Recognition of a bacterial D-alanyl carrier protein by an antibody Fv

A surface that mixes oily side chains with carboxylates poses a double problem: a binder must cover the first without leaving the second stripped of water and short of hydrogen bonds. Such a site, largely helical, was presented by bacterial D-alanine--poly(phosphoribitol) ligase subunit 2.

Target sequence: MTQLDRTYSQISEFVSRAFPLAKQREIGPDDSLFDNGIIDSMGTLEVIQFLEDEFGIEVSDEEMVDDHFESINRIARLVNSKLPDGLRDGQ

Starting antibody Fv: VH: EVQLEESGGGLVTPGGSLRLSCAASGYSLSDSYLSWVRQTPEKRLEWVAFISPYIGLTSYPDTVKGRFTISRDDAKNTLYLQMSSLQSEDTAMYYCTRYDYSRSEYWGRGTTLTVSS VL: QAVVTQESALTTSPGETVTLTCRSSTGSKTSFFLANWVQEKPDHLFTGLIGATSNREAGVPVRFSGSLIGGKAALTITGAQTEDEAIYFCALNYLGRTVFGGGTKLTVL

Predicted complex (target, then binder):
């Protein structure tokens, strides 16, 4: 299992716990979290804090855009791009 | 259905402290975004505190940062606002609000704080 | 600091369509922008109407709708009724921080 796969799994598990509609609507890896009403501005704040705490990264204001937070896969790619080189295997 | 009831307001002198409570019934607060909002005597609405459900991330406007602390007790289904260093400008009706993600925003009936010498 | 601007007062008649607007003085990331509409009636009764710019809240009559028009949040009442006479506040939320407008007093003949 690659680091990207582990990153995805941790984010997916958090999203399912923090946003009950994600589980209820069976949100997949590339499904839009915004269009499906799973998260909004406040939910994004919750996700960002989780990412910083869990992965030890810092999400900048410039990175707080729809492109990065649209789906679980996009969030996982953002996180993986910010991990130290030794932790980005499988990218 | 969903009801929010604030309490703990009263008359306080400048520099004093007070804790407001907001009891919820009809559903659990544990999955909710919670805020305190006040309406001043001039009828302006001002947000004063926010707390997120899972991580417990808090935020405050500069006007109250360092003086006000939002917290919650999920076992008691109650939201709190601890206020210190109160000034006359803090005189207002204080409401708790609950925002269910992608649903409705519920408001309590408010509790009055008067800061006067 | 951001200032949120609303019309101070509007007058309409029963059956008419009226639109209230809400605008921020500063730019914000539109993808994370939330506009909420709240109705205040006497005795300090606040009722949420619209969340996340366009989501009509449960129990709110279908005549109320929210949208984003020309960079402004808008609340439209299609077929206003006398009980719609109230003060309407817009609230703009960005990452958990909220700024309220000054409120619009709607008079329905």
């Amino acid at each position: 299992m690659t680091q990207l796969d582990r990153t995805y799994s941790q984010i997916s598990e958090f999203v399912s716990r923090a946003f009950p509609l994600a589980k209820q609507r069976e949100i997949g890896p590339d499904d839009s979290l915004f269009d499906n009403g799973i998260i909004d501005s406040m939910g994004t704040l919750e996700v960002i804090q989780f990412l910083e705490d869990e992965f030890g990264i810092e999400v900048s204001d410039e990175e707080m855009v729809d492109d990065h937070f649209e789906s679980i896969n996009r969030i996982a790619r953002l996180v993986n791009s910010k991990l130290p080189d030794g932790l980005r295997d499988g990218q | 259905e969903v009801q929010l009831e604030e309490s703990g307001g009263g008359l306080v002198t400048p520099g004093g402290s007070l804790r407001l409570s907001c009891a919820a019934s009809g559903y659990s607060l544990s999955d909710s975004y919670l805020s305190w909002v006040r309406q001043t005597p001039e009828k302006r609405l001002e947000w004063v505190a926010f707390i997120s459900p899972y991580i417990g991330l808090t935020s405050y406007p500069d006007t109250v940062k360092g003086r006000f602390t939002i917290s919650r007790d999920d076992a008691k289904n109650t939201l709190y606002l601890q206020m210190s260093s109160l000034q006359s400008e803090d005189t207002a009706m204080y409401y708790c609000t609950r925002y269910d993600y992608s649903r409705s925003e519920y408001w309590g009936r408010g509790t009055t704080l008067t800061v006067s010498s | 600091q951001a200032v949120v601007t609303q019309e101070s007062a509007l007058t309409t008649s029963p059956g008419e369509t009226v639109t209230l607007t809400c605008r921020s003085s500063t730019g914000s990331k539109t993808s994370f922008f939330l506009a909420n509409w709240v109705q205040e009636k006497p005795d300090h009764l606040f009722t949420g109407l619209i969340g996340a710019t366009s989501n009509r809240e449960a129990g709110v009559p279908v005549r109320f709708s929210g949208s984003l028009i020309g960079g402004k949040a808008a609340l439209t009442i299609t077929g206003a009724q006398t009980e719609d006479e109230a003060i309407y506040f817009c609230a703009l939320n960005y990452l958990g921080r909220t700024v309220f407008g000054g409120g619009t007093k709607l008079t329905v003949l």

Binder residues are marked HC (heavy chain) or LC (light chain), and unmarked residues belong to the target. Numbering runs sequentially along each chain and follows no antibody scheme. Nothing was measured in a laboratory; every structure and outcome came from computation.

In the starting model, HC Tyr33, HC Phe50, HC Tyr99 and LC Asn93 surrounded target Met42. The CDR-H2 loop met Glu46, while LC Phe32 rested on a patch including Phe34, Met64 and Val65. Each round tested mutations in the working design, the best sequence up to that point.

1. Binding was modelled for HC Y54F with HC Y99N, which together hurt predicted binding. HC Tyr54 had lain against Arg17 and Ala18, its backbone hydrogen-bonded to Glu46, while HC Tyr99 had touched Met42 and hydrogen-bonded to Asp40. The variant could not be placed reliably and was dropped. Losing either tyrosine could have been responsible.

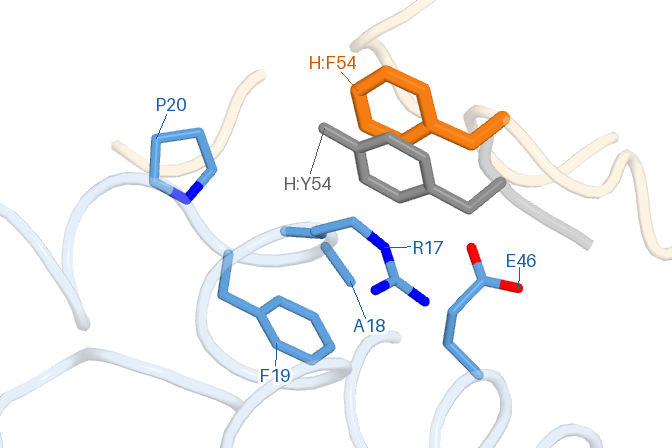
HC Y54F laid onto the earlier pose near target Arg17, Ala18 and Glu46, with the old side chain gray, the new one orange and target residues blue. Only one of the repeated predictions is pictured each time, with dashes for its possible hydrogen bonds; the description keeps to bonds found in a majority of the models.

2. HC Y101I, when placed in the working design, shifted predicted binding unfavorably and was discarded. HC Tyr101, in CDR-H3, had made no consistent contact with the target, and the isoleucine variant had no dependable binding geometry. The contacts therefore did not explain the loss.

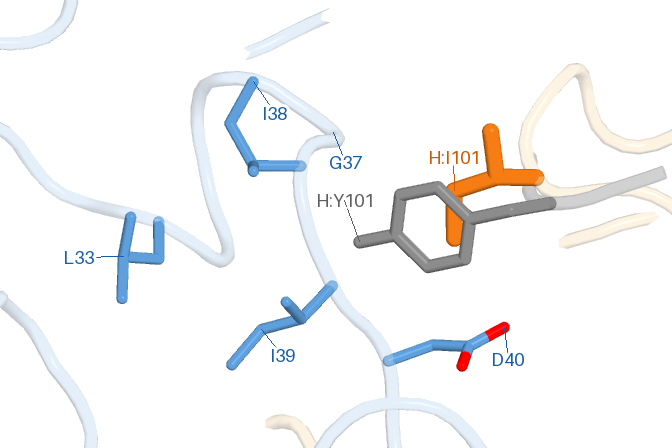
HC Y101I, shown with target Leu33, Gly37, Ile38, Ile39 and Asp40.

3. Applied to this binder, HC Y99E was predicted to be detrimental and was not kept. Tyrosine had offered a ring to Met42 and a hydrogen bond to Asp40. Glutamate's placement was uncertain, but it could have been repelled by Asp40. Like the asparagine of round 1, it also lacked a broad face for covering methionine, a plausible shared weakness.

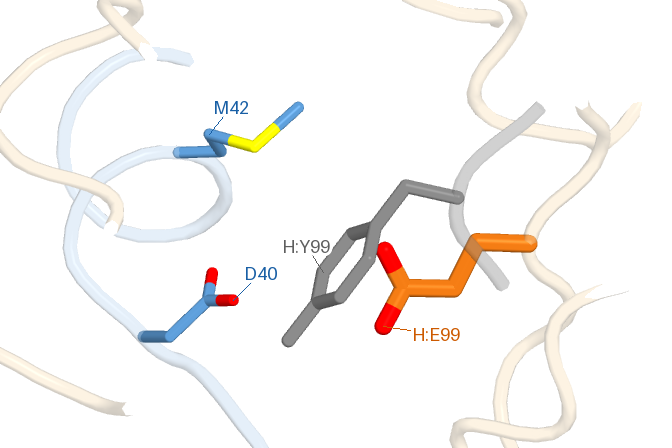
HC Y99E, shown with target Asp40 and Met42.

4. Binding was computed for HC R103Y, which weakened it, so arginine stayed. HC Arg103, in CDR-H3, had no persistent target partner at this stage, and the variant's orientation was unresolved. Removing a positive charge may have been costly against an acidic target, although no contact established this.

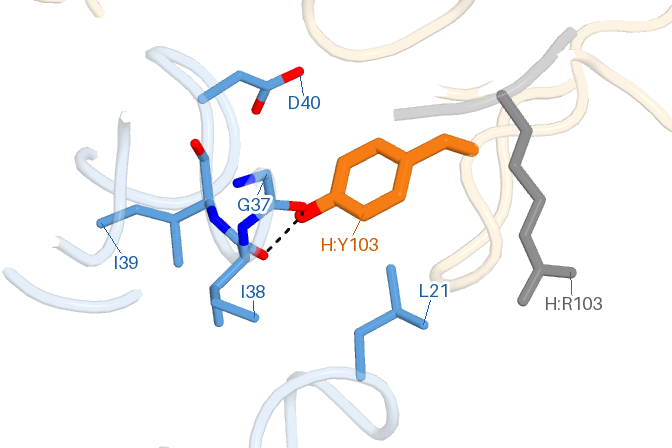
HC R103Y, shown with target Leu21, Gly37, Ile38, Ile39 and Asp40.

5. Introducing HC S52H moved predicted binding in an unfavorable direction, and serine was retained. HC Ser52, in CDR-H2, had fitted against Glu46 and hydrogen-bonded to it. No trustworthy complex emerged with histidine. An imidazole can also donate a hydrogen bond, but it was probably too bulky to do so from the same place.

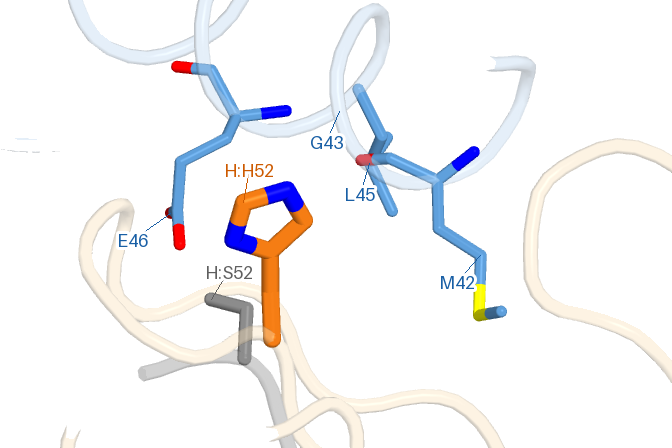
HC S52H laid onto the earlier pose near target Met42, Gly43, Leu45 and Glu46.

6. In combination, HC Y33S and LC L95W were predicted to be highly detrimental and were rejected. HC Tyr33, in CDR-H1, had covered Met42 and hydrogen-bonded to the Gly43 backbone. LC Leu95, in CDR-L3, had bonded through its own backbone to Ser41. The variant lacked a well-defined placement. A cavity left by serine, crowding by tryptophan, or both could account for the decline.

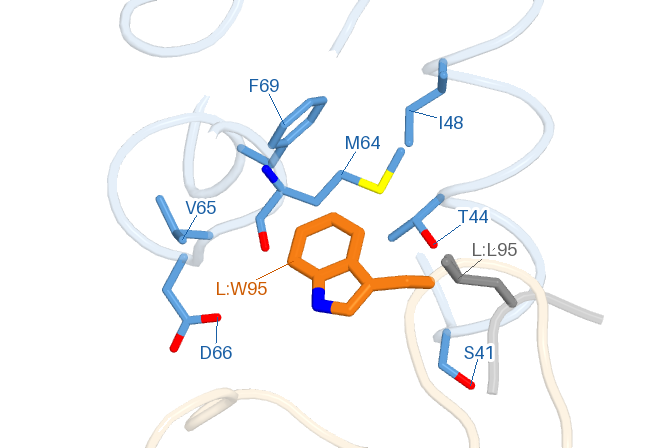
LC L95W, shown with target Ser41, Thr44, Ile48 and Met64.

7. Binding was modelled for HC I55L with LC F32L, which together greatly helped predicted binding, and both entered the working design. HC Leu55 exchanged a contact with Phe50 for one with Phe14, keeping Glu46 and Gln49. LC Leu32, in CDR-L1, stayed against Phe34, Thr44, Met64 and Val65, gave up packing with Ser41 and Phe69, and reached Asp66. Both positions preserved their backbone hydrogen bonds, and HC Tyr101 now met Leu21. The changed hydrophobic shapes may have seated the Fv better, but this round could not divide the credit.

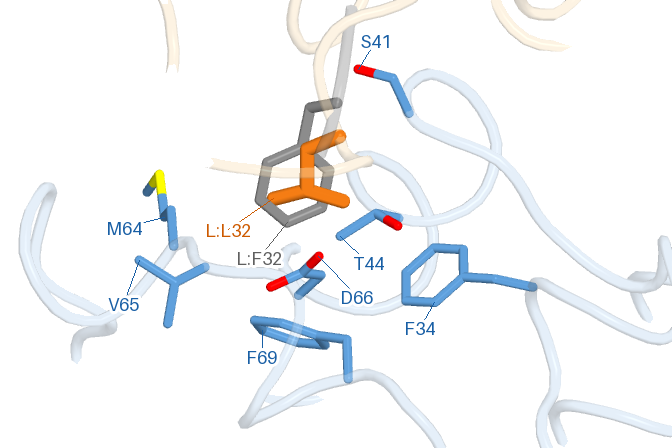
LC F32L, shown with target Phe34, Thr44, Met64, Val65, Asp66 and Phe69.

8. HC Y54L and LC L32Y, when placed in the new working design, shifted predicted binding sharply for the worse, and neither was kept. HC Tyr54 had by now contacted Phe14, Arg17 and Ala18, with a hydrogen bond to Arg17 that a leucine side chain could not supply. The LC mutation put a larger, hydroxyl-bearing ring at the mostly nonpolar Phe34 patch. With both changed and no reliable complex to inspect, either explanation remained possible.

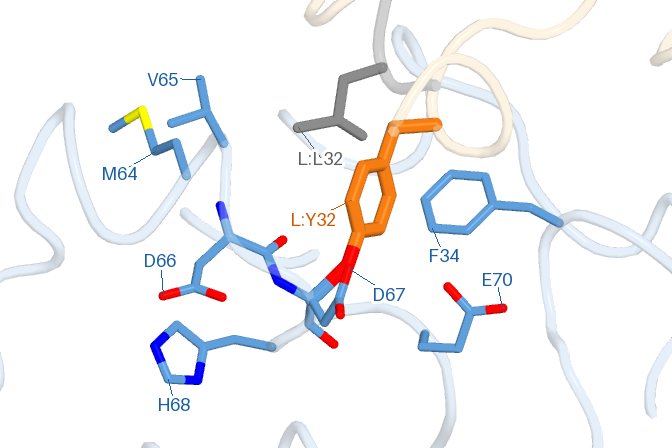
LC L32Y, shown with target Phe34, Met64, Val65 and Asp66.

9. Applied to this binder, HC P53A was predicted to be beneficial and was carried forward. Proline and alanine alike only grazed Glu46. Elsewhere, HC Tyr33 traded its hydrogen bond to the Gly43 backbone for one to Glu46 and settled against that residue. Releasing the proline's constraint on CDR-H2 may have permitted this adjustment.

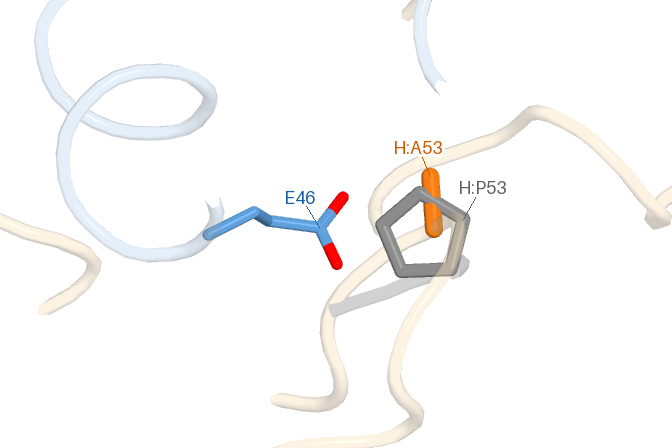
HC P53A, shown with target Glu46.

10. Binding was computed for LC T98W, which neither helped nor hurt it appreciably, so threonine remained. LC Thr98, in CDR-L3, had made no regular target contact. Tryptophan reached Met42, and LC Asn93 regained contact with it. Further coverage of an already surrounded methionine apparently brought little net benefit.

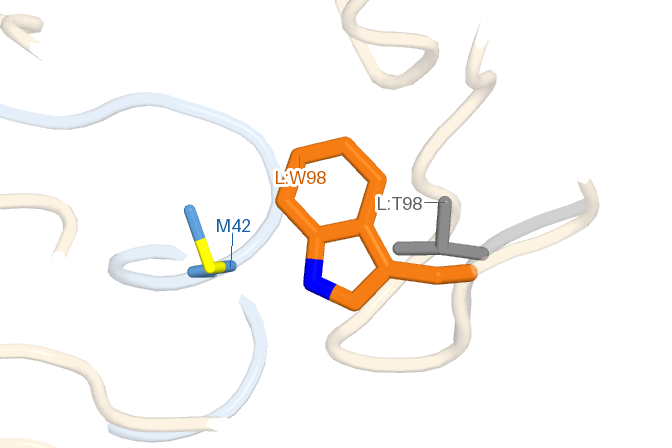
LC T98W, shown with target Met42.

11. LC L34D, when placed in the working design, shifted predicted binding favorably and was adopted. Leucine at this CDR-L1 position had rested against Asp40 and Ser41. Aspartate kept the Ser41 contact and added a hydrogen bond to its backbone, despite lying near the negative charge of Asp40. LC Leu32 also reached Phe69, and LC Asn93 met Met42. The new bond and neighboring packing presumably outweighed the repulsion.

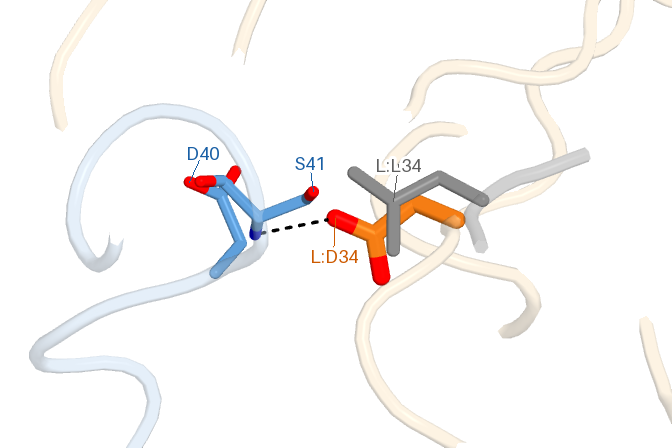
LC L34D, shown with target Asp40 and Ser41.

12. The reversion HC L55I was predicted to be detrimental, so leucine stayed. Isoleucine preserved the contacts with Phe14, Glu46 and Gln49 and the backbone hydrogen bond, and even added Phe50. The contacts alone did not explain the decline. The comparison did isolate a preference for leucine in this background, perhaps because isoleucine's branching next to the backbone suited the loop less well.

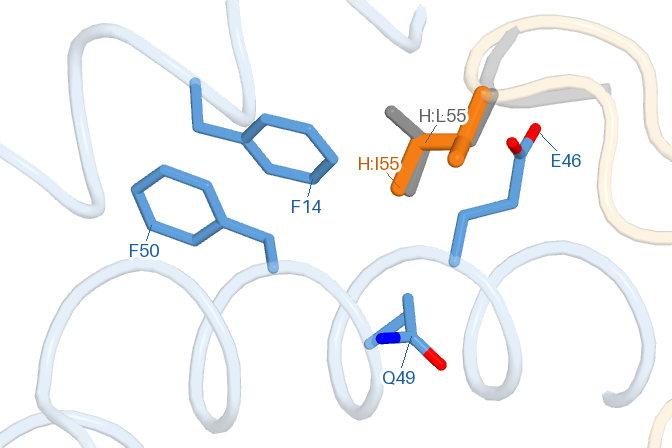
HC L55I, shown with target Phe14, Glu46, Gln49 and Phe50.

13. Binding was modelled for HC L57G, which hurt predicted binding and was set aside. HC Leu57, in CDR-H2, had lain across Leu45 and Gln49, whereas glycine merely brushed Gln49. HC Leu55 gained Phe50, but LC Leu32 lost Phe69. Uncovering the helix surface, and possibly loosening the loop, offered a likely explanation.

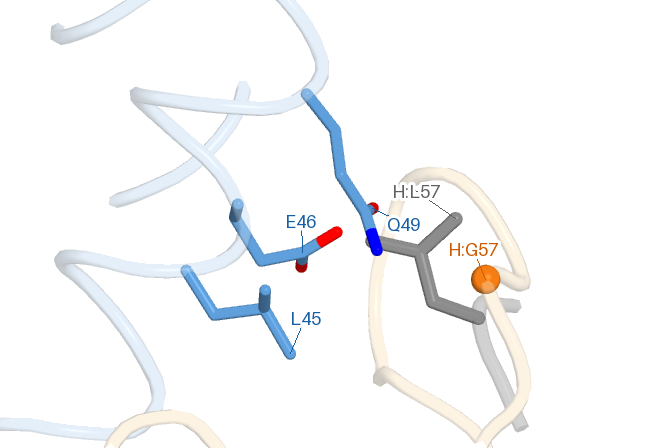
HC L57G, shown with target Leu45, Glu46 and Gln49.

14. Introducing HC F50T shifted predicted binding unfavorably, and phenylalanine was retained. Its ring, in CDR-H2, had spanned Met42 and Leu45, while threonine reached only Met42. HC Tyr99 and LC Asn93 also lost Met42, and LC Leu32 lost Phe69. New contacts from HC Leu57 to Glu46 and LC Leu95 to Met64 did not compensate, suggesting that the ring helped organize the surrounding interface.

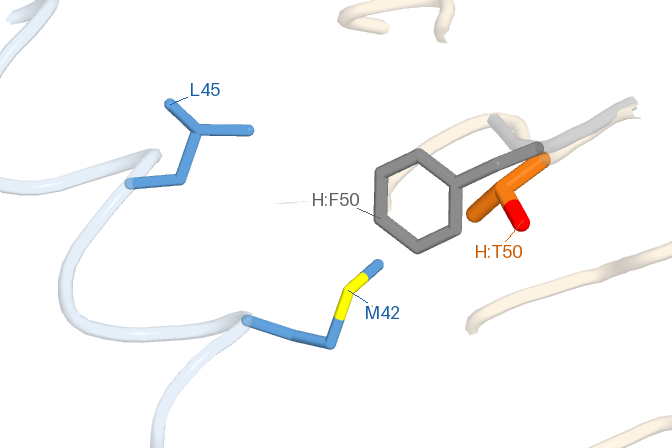
HC F50T, shown with target Met42 and Leu45.

15. Applied to this binder, HC Y101M was predicted to be roughly neutral, and tyrosine was kept. HC Tyr101 had come to touch Pro20 and Leu21, while methionine touched only Leu21. A flexible nonpolar chain apparently sufficed here. Branched isoleucine had fared worse in round 2, but in a different background, so shape and context could not be separated.

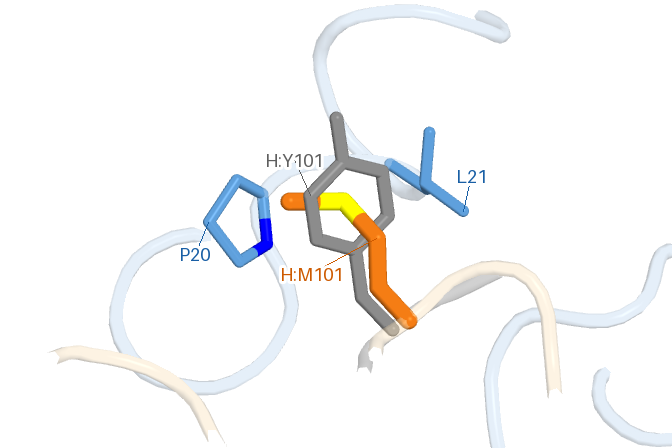
HC Y101M, shown with target Pro20 and Leu21.

The best design overall was that of round 11, carrying HC P53A, HC I55L, LC F32L and LC L34D. Its predicted binding was far better than that of the starting Fv, and its interface was modelled with confidence.

Final sequence: VH: EVQLEESGGGLVTPGGSLRLSCAASGYSLSDSYLSWVRQTPEKRLEWVAFISAYLGLTSYPDTVKGRFTISRDDAKNTLYLQMSSLQSEDTAMYYCTRYDYSRSEYWGRGTTLTVSS VL: QAVVTQESALTTSPGETVTLTCRSSTGSKTSLFDANWVQEKPDHLFTGLIGATSNREAGVPVRFSGSLIGGKAALTITGAQTEDEAIYFCALNYLGRTVFGGGTKLTVL

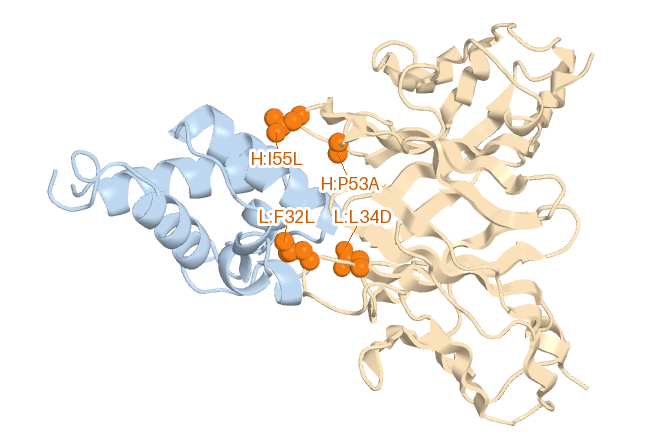
The whole final complex, with the target pale blue, the binder pale orange and side chains differing from the start as orange spheres.

The predictions favored an aromatic enclosure for target Met42, built from HC Tyr33, HC Phe50 and HC Tyr99, with hydrogen-bond donors for the neighboring acids. HC Tyr99 served Asp40, while HC Tyr33, the small HC Ser52 and the CDR-H2 backbone served Glu46. Along that loop, they favored alanine over proline at HC 53 and leucine at HC 55 and HC 57. HC Tyr54 bridged to Phe14 and Arg17, although it was never tested alone.

On the light chain, the favored design placed LC Leu32 on the patch around Phe34 and Met64, a choice also never isolated, and a hydrogen-bond acceptor, LC Asp34, at the Ser41 backbone. LC Ser31 bonded to Asp66, and LC Leu95 covered Thr44, Leu45 and Ile48. In CDR-H3, HC 101 accepted tyrosine or methionine, and HC Arg103 ultimately bonded to the Ile39 backbone.

The predictions argued against shrinking HC 50 or HC 57, enlarging HC 52, placing an acid at HC 99 or exchanging HC Arg103 for tyrosine. Extra contact alone was no guarantee of improvement: they favored nonpolar side chains of the appropriate shape, with hydrogen-bond partners for the polar groups alongside.